# Substitutions in an antibody Fv against a ParB/Spo0J protein

The target is a ParB/Spo0J HTH domain-containing protein from Cyanophyceae.

Target sequence: MSWESFVSSRLPLLNLPDEVIEALRQGQIEYTKAQAIARLKDTQARQALLFEAIQENLSLKEILERIRLQRKPQEKPQSLKTLFKETSNRLQKAKFWDNPEKQQVLEKLLKQMEALLAEE

Starting Fv, numbered sequentially along each chain: VH: EVQLVQSGAEVKKPGSSVKVSCKASGGTYNPPTLSWVRQAPGQGLEWMGAIILRLGMPNYAQKFQGRVTITADESTSTAYMELSSLRSEDTAVYYCARKTKDHGSFNYWGQGTLVTVSS VL: NFMLTQPHSVSESPGKTVTISCTRSSGSIGLKYVQWYQQRPGSAPTTVIYEDTKRPSGVPDRFSGSIDSSSNSASLTISGLKTEDEADYYCQSFDSTLGQNVFGGGTKLTVL

The two are predicted to dock like this:
Amino acid sequence: MSWESFVSSRLPLLNLPDEVIEALRQGQIEYTKAQAIARLKDTQARQALLFEAIQENLSLKEILERIRLQRKPQEKPQSLKTLFKETSNRLQKAKFWDNPEKQQVLEKLLKQMEALLAEE
Amino acid sequence: EVQLVQSGAEVKKPGSSVKVSCKASGGTYNPPTLSWVRQAPGQGLEWMGAIILRLGMPNYAQKFQGRVTITADESTSTAYMELSSLRSEDTAVYYCARKTKDHGSFNYWGQGTLVTVSS
Amino acid sequence: NFMLTQPHSVSESPGKTVTISCTRSSGSIGLKYVQWYQQRPGSAPTTVIYEDTKRPSGVPDRFSGSIDSSSNSASLTISGLKTEDEADYYCQSFDSTLGQNVFGGGTKLTVL
């Protein structure tokens, strides 16, 4: 085992919370799910998510969405730059690229944005 | 397929504690969690908490935090719910219940245990 | 944390259709599946709808479930109402923030 392999795959296991390590050891959750749940630092929220993940047999995608929802979004208005970045990221990951009608709408929007940039 | 058999009715005085048991038998699938749900006379169903049976890790409803203790004994396939500092408002039928593997619903219920709190 | 609010009671005549609502107080009703239970006096609840719209085996097809995002509610609809449908009905969902199951307050259905 290389030192890099040990650091990347073994040391993170040593840092998992005790309840998460035990669930992984008993085979009640998979490693990638355990790593995701461990990202929550609030102990009560982490244990609640672990409980739901086991009881409801959550997928990794569902666990990551729960983590996003448990991090309360900022209630302050987002800057326009932040809104653009988040929207662009969602568009790149969304399956809406399989929808020709939405592609046409997006193309028109992108052309409008290009026109704004050209005015400078 | 899974049967849940609970301990018998109990009469308790205010300020005391009660411990209700729920024994699982039958079936080849053992769901990972078991919940406790109570129902006061003429009232609705109230989820009290649950336990991940193999971990012994409970999760309690906020209302019962500090008064309820849920445990399990894997060797006897029995779960327990203990409610302390009993009040007359704790008079209820106490059910154990399990969800199916497919999620979504509590399909397995014990017969219920009536706990009466009176002086 | 959220509550599920149901009407306290509903009544309708045999052969008619009744709808029992279940409104989620905060967060989207669509975030987690909704289950519906029937409970007769002296008995434990039984499932009539799970995962919003599905019926367990043995539940008549006159029972149906639906979700309405605009009112943030789930509904149980019983068509062709029979006297045997007279019971208490509960909706139930899951609070992912607390890791807890939540029941609605229950609805007494009377068949007149």

All structures and binding outcomes here come from computation, and none has been measured.

## Step 1: VL Y33K

Q: What happens when lysine replaces VL Tyr33 in CDR-L1?

A: The substitution is predicted to improve binding greatly, and this variant becomes the working design. Tyr33 has no lasting contact with the target, while Lys33 just grazes target Glu62. Elsewhere, VL Phe94 gains contact with target Phe51 as VH Met57 loses it, and VL Lys32 loses its salt bridge to target Glu52. A positive charge near Glu62 may help, but these contacts do not explain so large a gain.

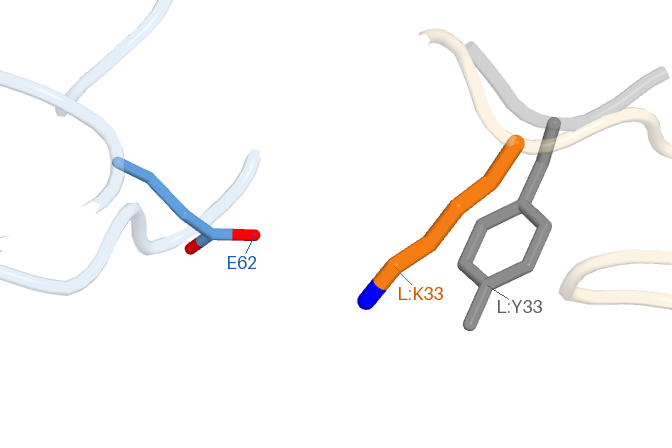
VL Y33K is shown near target Glu62, with the old side chain gray, the new one orange and the target blue. These views use one predicted model apiece and draw its polar contacts as dashes; the discussion ignores those that don't recur across predictions.

## Step 2: VH T33F

Q: How does phenylalanine fare in place of VH Thr33 in CDR-H1?

A: It is predicted to impair binding severely, so threonine stays. Thr33 rests against target Phe51 and Gln55, whereas the variant cannot be placed reliably on the target. The ring probably needs more room than this spot against the helix offers.

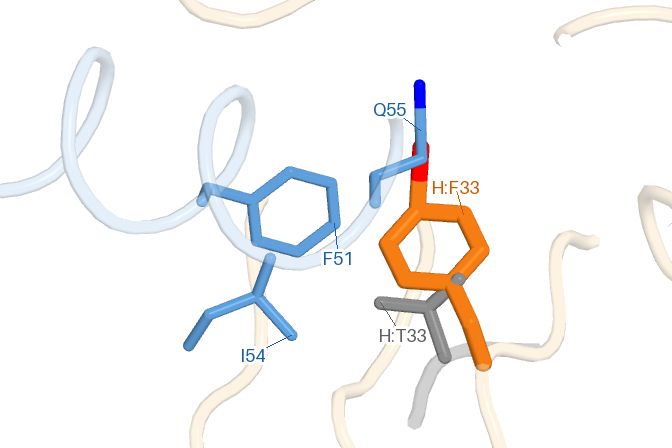
VH T33F is shown with target Phe51, Ile54 and Gln55.

## Step 3: VH M57Y

Q: What comes of exchanging VH Met57 in CDR-H2 for tyrosine?

A: The exchange is predicted to impair binding and is dropped. Methionine lies against target Glu19, Gln47 and Leu50, but tyrosine keeps only Glu19. A flexible side chain seems to follow this surface better than a rigid ring.

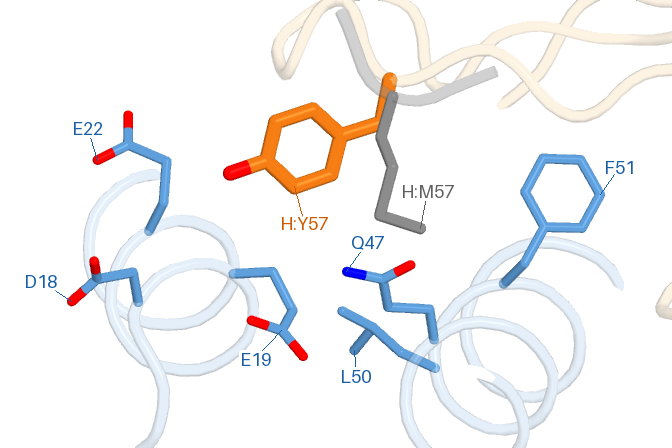
VH M57Y is shown with target Asp18, Glu19, Glu22, Gln47, Leu50 and Phe51.

## Step 4: VH R54K

Q: Does it matter if VH Arg54 in CDR-H2 becomes lysine?

A: Yes, lysine is predicted to improve binding, and it joins the working design. Arginine touches target Gln26 and forms hydrogen bonds with it that involve each residue's backbone. Lysine instead leans on target Gln28. The charge is unchanged, so the slimmer side chain may simply fit better, though the contacts do not show why that outweighs the lost hydrogen bonds.

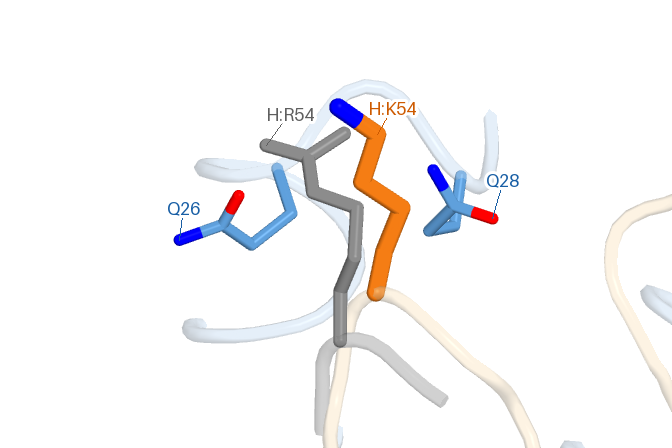
VH R54K is shown with target Gln26 and Gln28.

## Step 5: VL K32N

Q: What is the effect of asparagine in place of VL Lys32 in CDR-L1?

A: Asparagine is predicted to improve binding and is kept. Going into this step, Lys32 again forms a salt bridge with target Glu52, but it also presses against the positively charged target Arg66. Neutral Asn32 holds Glu52 through a hydrogen bond. Neighbouring VL Leu31 gains a backbone hydrogen bond to Arg66 and contact with target Leu69. Relief from charge repulsion plausibly lets the loop settle closer.

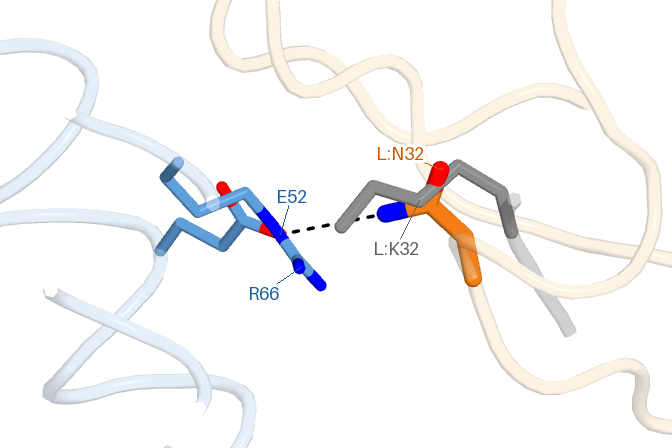
VL K32N is shown with target Glu52 and Arg66.

## Step 6: VH I52V

Q: What if VH Ile52 in CDR-H2 is shortened to valine?

A: Predicted binding is essentially unchanged, and isoleucine remains. Both branched hydrophobic side chains touch target Phe51 and Ile54, so the extra carbon of isoleucine appears to matter little.

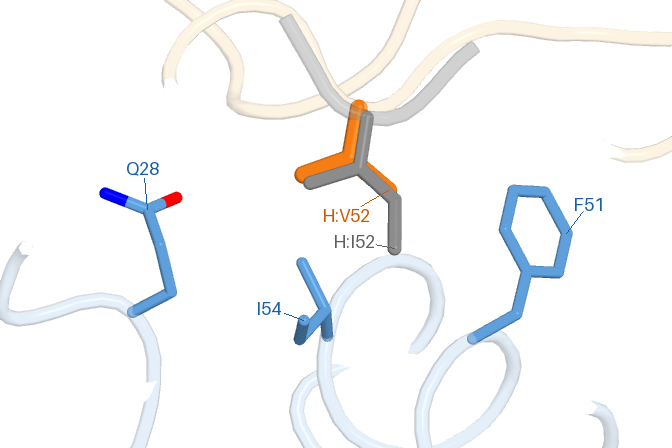
VH I52V is shown with target Gln28, Phe51 and Ile54.

## Step 7: VH K99H and VL G99F

Q: What follows when VH Lys99 in CDR-H3 becomes histidine and VL Gly99 in CDR-L3 becomes phenylalanine?

A: The pair is predicted to impair binding, and neither is retained. VH His99 still touches target Gln55 but lacks lysine's salt bridge to target Glu56. VL Phe99 rests on target Ala48, where glycine only brushes Ala48 and Phe51.

VL Asn32 also loses its hydrogen bond to target Glu52. New contacts from VH Met57 to target Phe51, from VL Phe94 to Gln55 and from the VH Asp102 backbone to target Asn57 do not compensate. The lost bonds to the glutamates may be the cause, but this step cannot separate the substitutions.

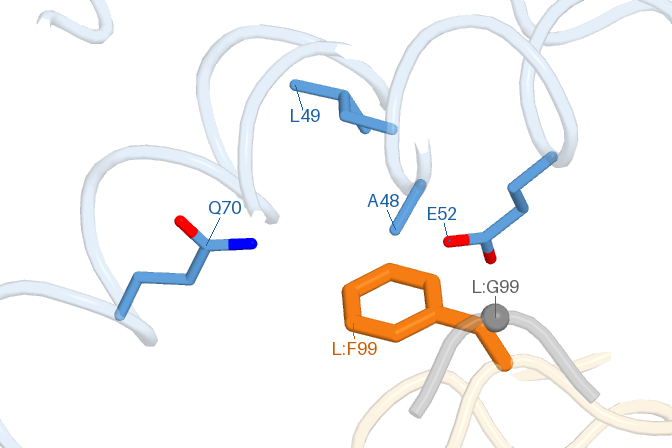
VL G99F is shown with target Ala48, Leu49, Glu52 and Gln70.

## Step 8: VH D102E

Q: How does lengthening VH Asp102 in CDR-H3 to glutamate play out?

A: It leaves predicted binding about the same, so aspartate stays. Neither side chain engages the target consistently, and both carry the same charge.

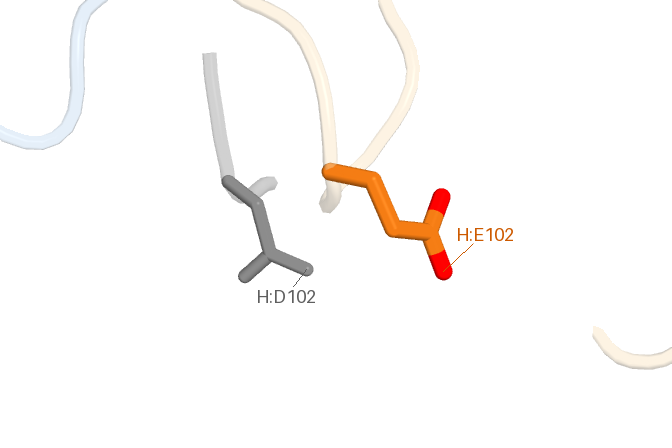
VH D102E is shown with no target residue near enough to draw.

## Step 9: VH L55T and VH N59I

Q: What do threonine for VH Leu55 and isoleucine for VH Asn59 do together in CDR-H2?

A: This combination is predicted to improve binding, and both enter the working design. Thr55 covers the same target residues as leucine: Glu22, Ala23 and Gln26. Ile59 keeps asparagine's contact with target Phe51 and extends to target Ala48. Between them, VH Met57 recovers contacts with target Glu19 and Gln47.

Threonine may suit its largely polar surroundings, and isoleucine its nonpolar ones. Because they arrive together, neither can be credited alone.

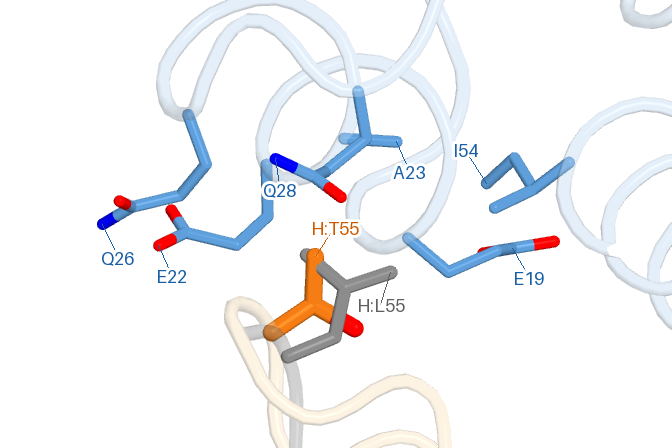
VH L55T is shown with target Glu19, Glu22, Ala23, Gln26, Gln28 and Ile54.

## Step 10: VL T97F

Q: What does phenylalanine do in place of VL Thr97 in CDR-L3?

A: Predicted binding holds about level, and threonine is retained. Thr97 skims target Ala48, while Phe97 lies against target Leu69 and Gln70. The contacts alone do not explain why this added packing brings no clear benefit.

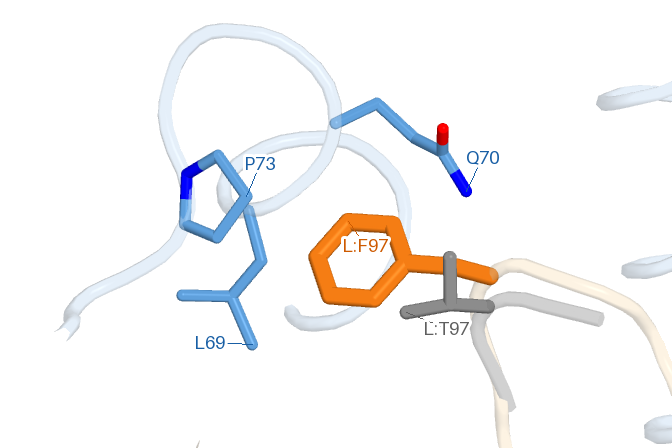
VL T97F is shown with target Leu69, Gln70 and Pro73.

## Step 11: VL G99A

Q: What happens when VL Gly99 in CDR-L3 becomes alanine?

A: The added methyl group is predicted to impair binding, so glycine stays. Alanine sits against target Ala48, where glycine makes only glancing contact with Ala48 and Phe51. Meanwhile VH Ile59 loses its own contact with Ala48, although VL Phe94 reaches target Glu56. Even a small side chain may crowd this spot, or the loop may need glycine's flexibility. Either reading fits step 7.

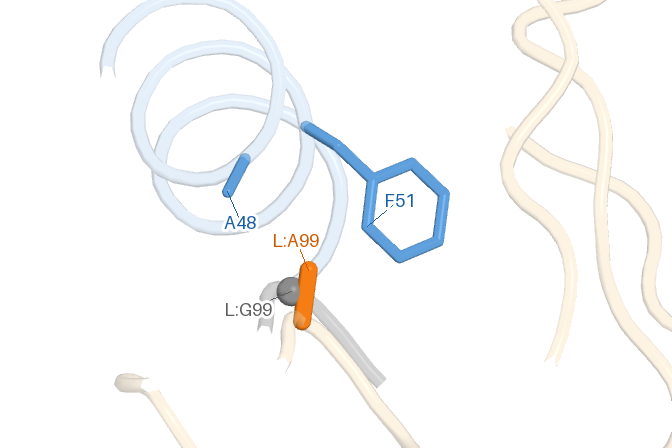
VL G99A is shown with target Ala48 and Phe51.

## Step 12: VH A50L and VL F94A

Q: How does the design respond to leucine for VH Ala50 in CDR-H2 along with alanine for VL Phe94 in CDR-L3?

A: The double substitution is predicted to impair binding drastically and is discarded. In the working design both residues meet target Phe51, and Phe94 also touches target Glu52. The variant yields no dependable model of the complex. Leucine may crowd Phe51 while alanine leaves a gap beside it, but the share of each is unknown.

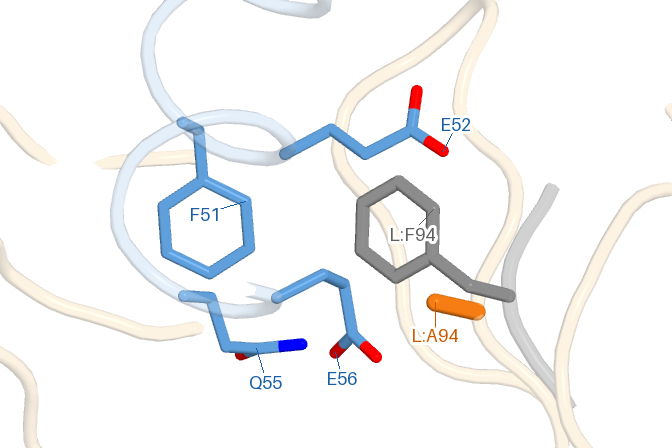
VL F94A is shown with target Phe51, Glu52, Gln55 and Glu56, with the variant overlaid on the earlier design's pose.

## Step 13: VL N32P

Q: What if proline takes the place of VL Asn32 in CDR-L1?

A: Binding is predicted to stay much the same, and asparagine remains. Proline gives up the hydrogen bond to target Glu52 and only grazes that residue and target Arg66. VL Leu31 loses its hold on target Arg66 and Leu69, and VH Trp47 in the framework loses contact with target Phe51. Why these losses cost so little is unclear, but the result suggests that removing the positive charge matters more in step 5 than adding hydrogen bonds.

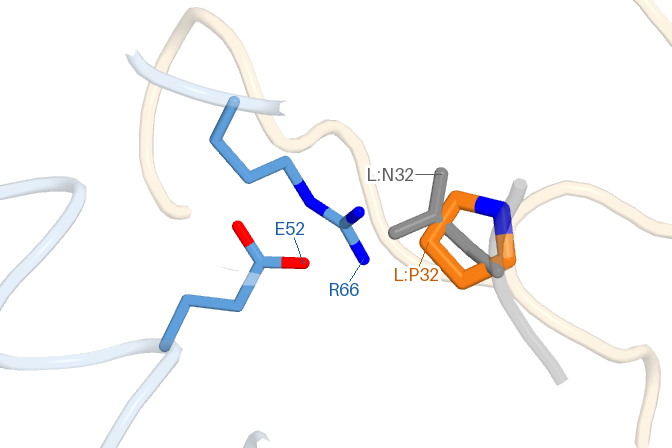
VL N32P is shown with target Glu52 and Arg66.

## Step 14: VL F94R

Q: How does arginine compare with VL Phe94 in CDR-L3?

A: Arginine is predicted to impair binding and is set aside. It forms a salt bridge with target Glu52 but gives up the ring's packing against target Phe51 and Glu52. VH Trp47 also parts from Phe51, VH Lys54 from target Gln26, and the VL Leu31 backbone from target Arg66. In return, VH Thr33 gains a hydrogen bond to target Gln55 and VH Met57 touches Phe51. Aromatic packing appears to be worth more here than a charge pair.

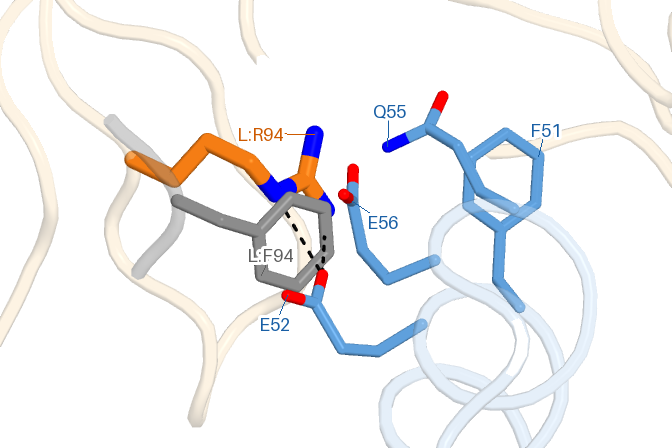
VL F94R is shown with target Phe51, Glu52, Gln55 and Glu56.

## Step 15: VH M57N

Q: What results from changing VH Met57 in CDR-H2 to asparagine?

A: The change is predicted to impair binding, so methionine stays. Asparagine scarcely reaches target Glu19 and lacks methionine's contacts with target Gln47 and Leu50. VH Ile59 also loses target Ala48. Taken with step 3, this suggests that the position needs a long, flexible, nonpolar side chain.

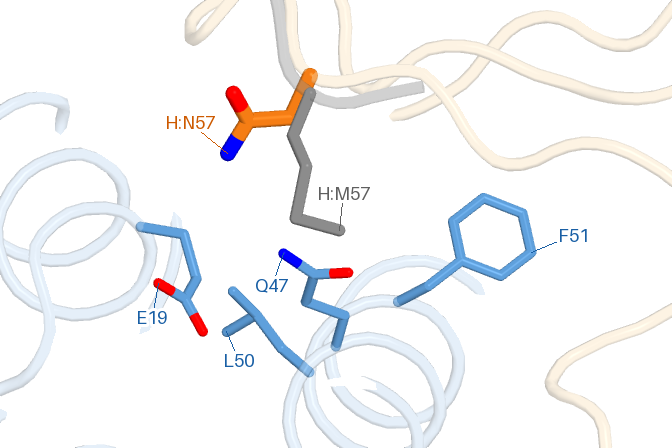
VH M57N is shown with target Glu19, Gln47, Leu50 and Phe51.

## The resulting design

The best design overall carries VH R54K, L55T and N59I with VL K32N and Y33K. This set is predicted to improve binding greatly over the start, and its interface is modelled with confidence.

Final sequence: VH: EVQLVQSGAEVKKPGSSVKVSCKASGGTYNPPTLSWVRQAPGQGLEWMGAIILKTGMPIYAQKFQGRVTITADESTSTAYMELSSLRSEDTAVYYCARKTKDHGSFNYWGQGTLVTVSS VL: NFMLTQPHSVSESPGKTVTISCTRSSGSIGLNKVQWYQQRPGSAPTTVIYEDTKRPSGVPDRFSGSIDSSSNSASLTISGLKTEDEADYYCQSFDSTLGQNVFGGGTKLTVL

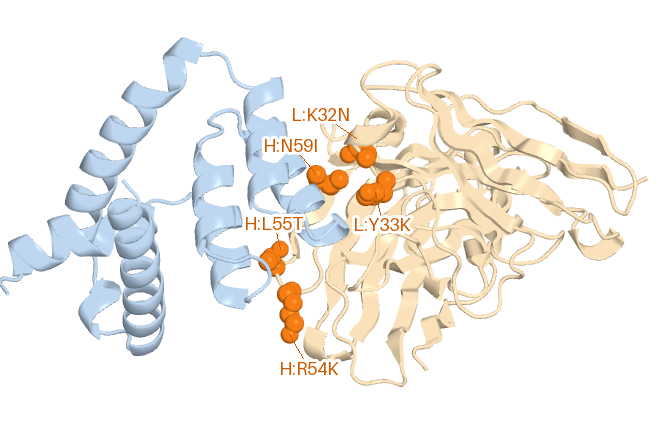
The whole final complex is shown with the target pale blue, the binder pale orange and the side chains that differ from the start as orange spheres.

## What this target wants from a binder

The predictions favor a close, largely nonpolar fit around target Phe51, supplied by VH Thr33, Trp47, Ala50, Ile52 and Ile59 and by VL Phe94. VH Pro32 and Ile52 cover nearby target Ile54, and valine serves about equally at VH 52. Flexible VH Met57 spans target Glu19, Gln47 and Leu50, while VH Lys54 and Thr55 meet the more polar patch around target Gln26.

Among the polar contacts, the favored design pairs VH Lys99 with target Glu56, VL Ser96 with target Glu52 and Arg66, and VL Asn101 with target Gln55. The predictions prefer lysine to tyrosine at VL 33, and an uncharged residue at VL 32, beside Arg66.

They argue against a bulky ring at VH 33, a rigid or short polar side chain at VH 57, replacing VL Gly99, and trading the ring of VL Phe94 for a salt bridge.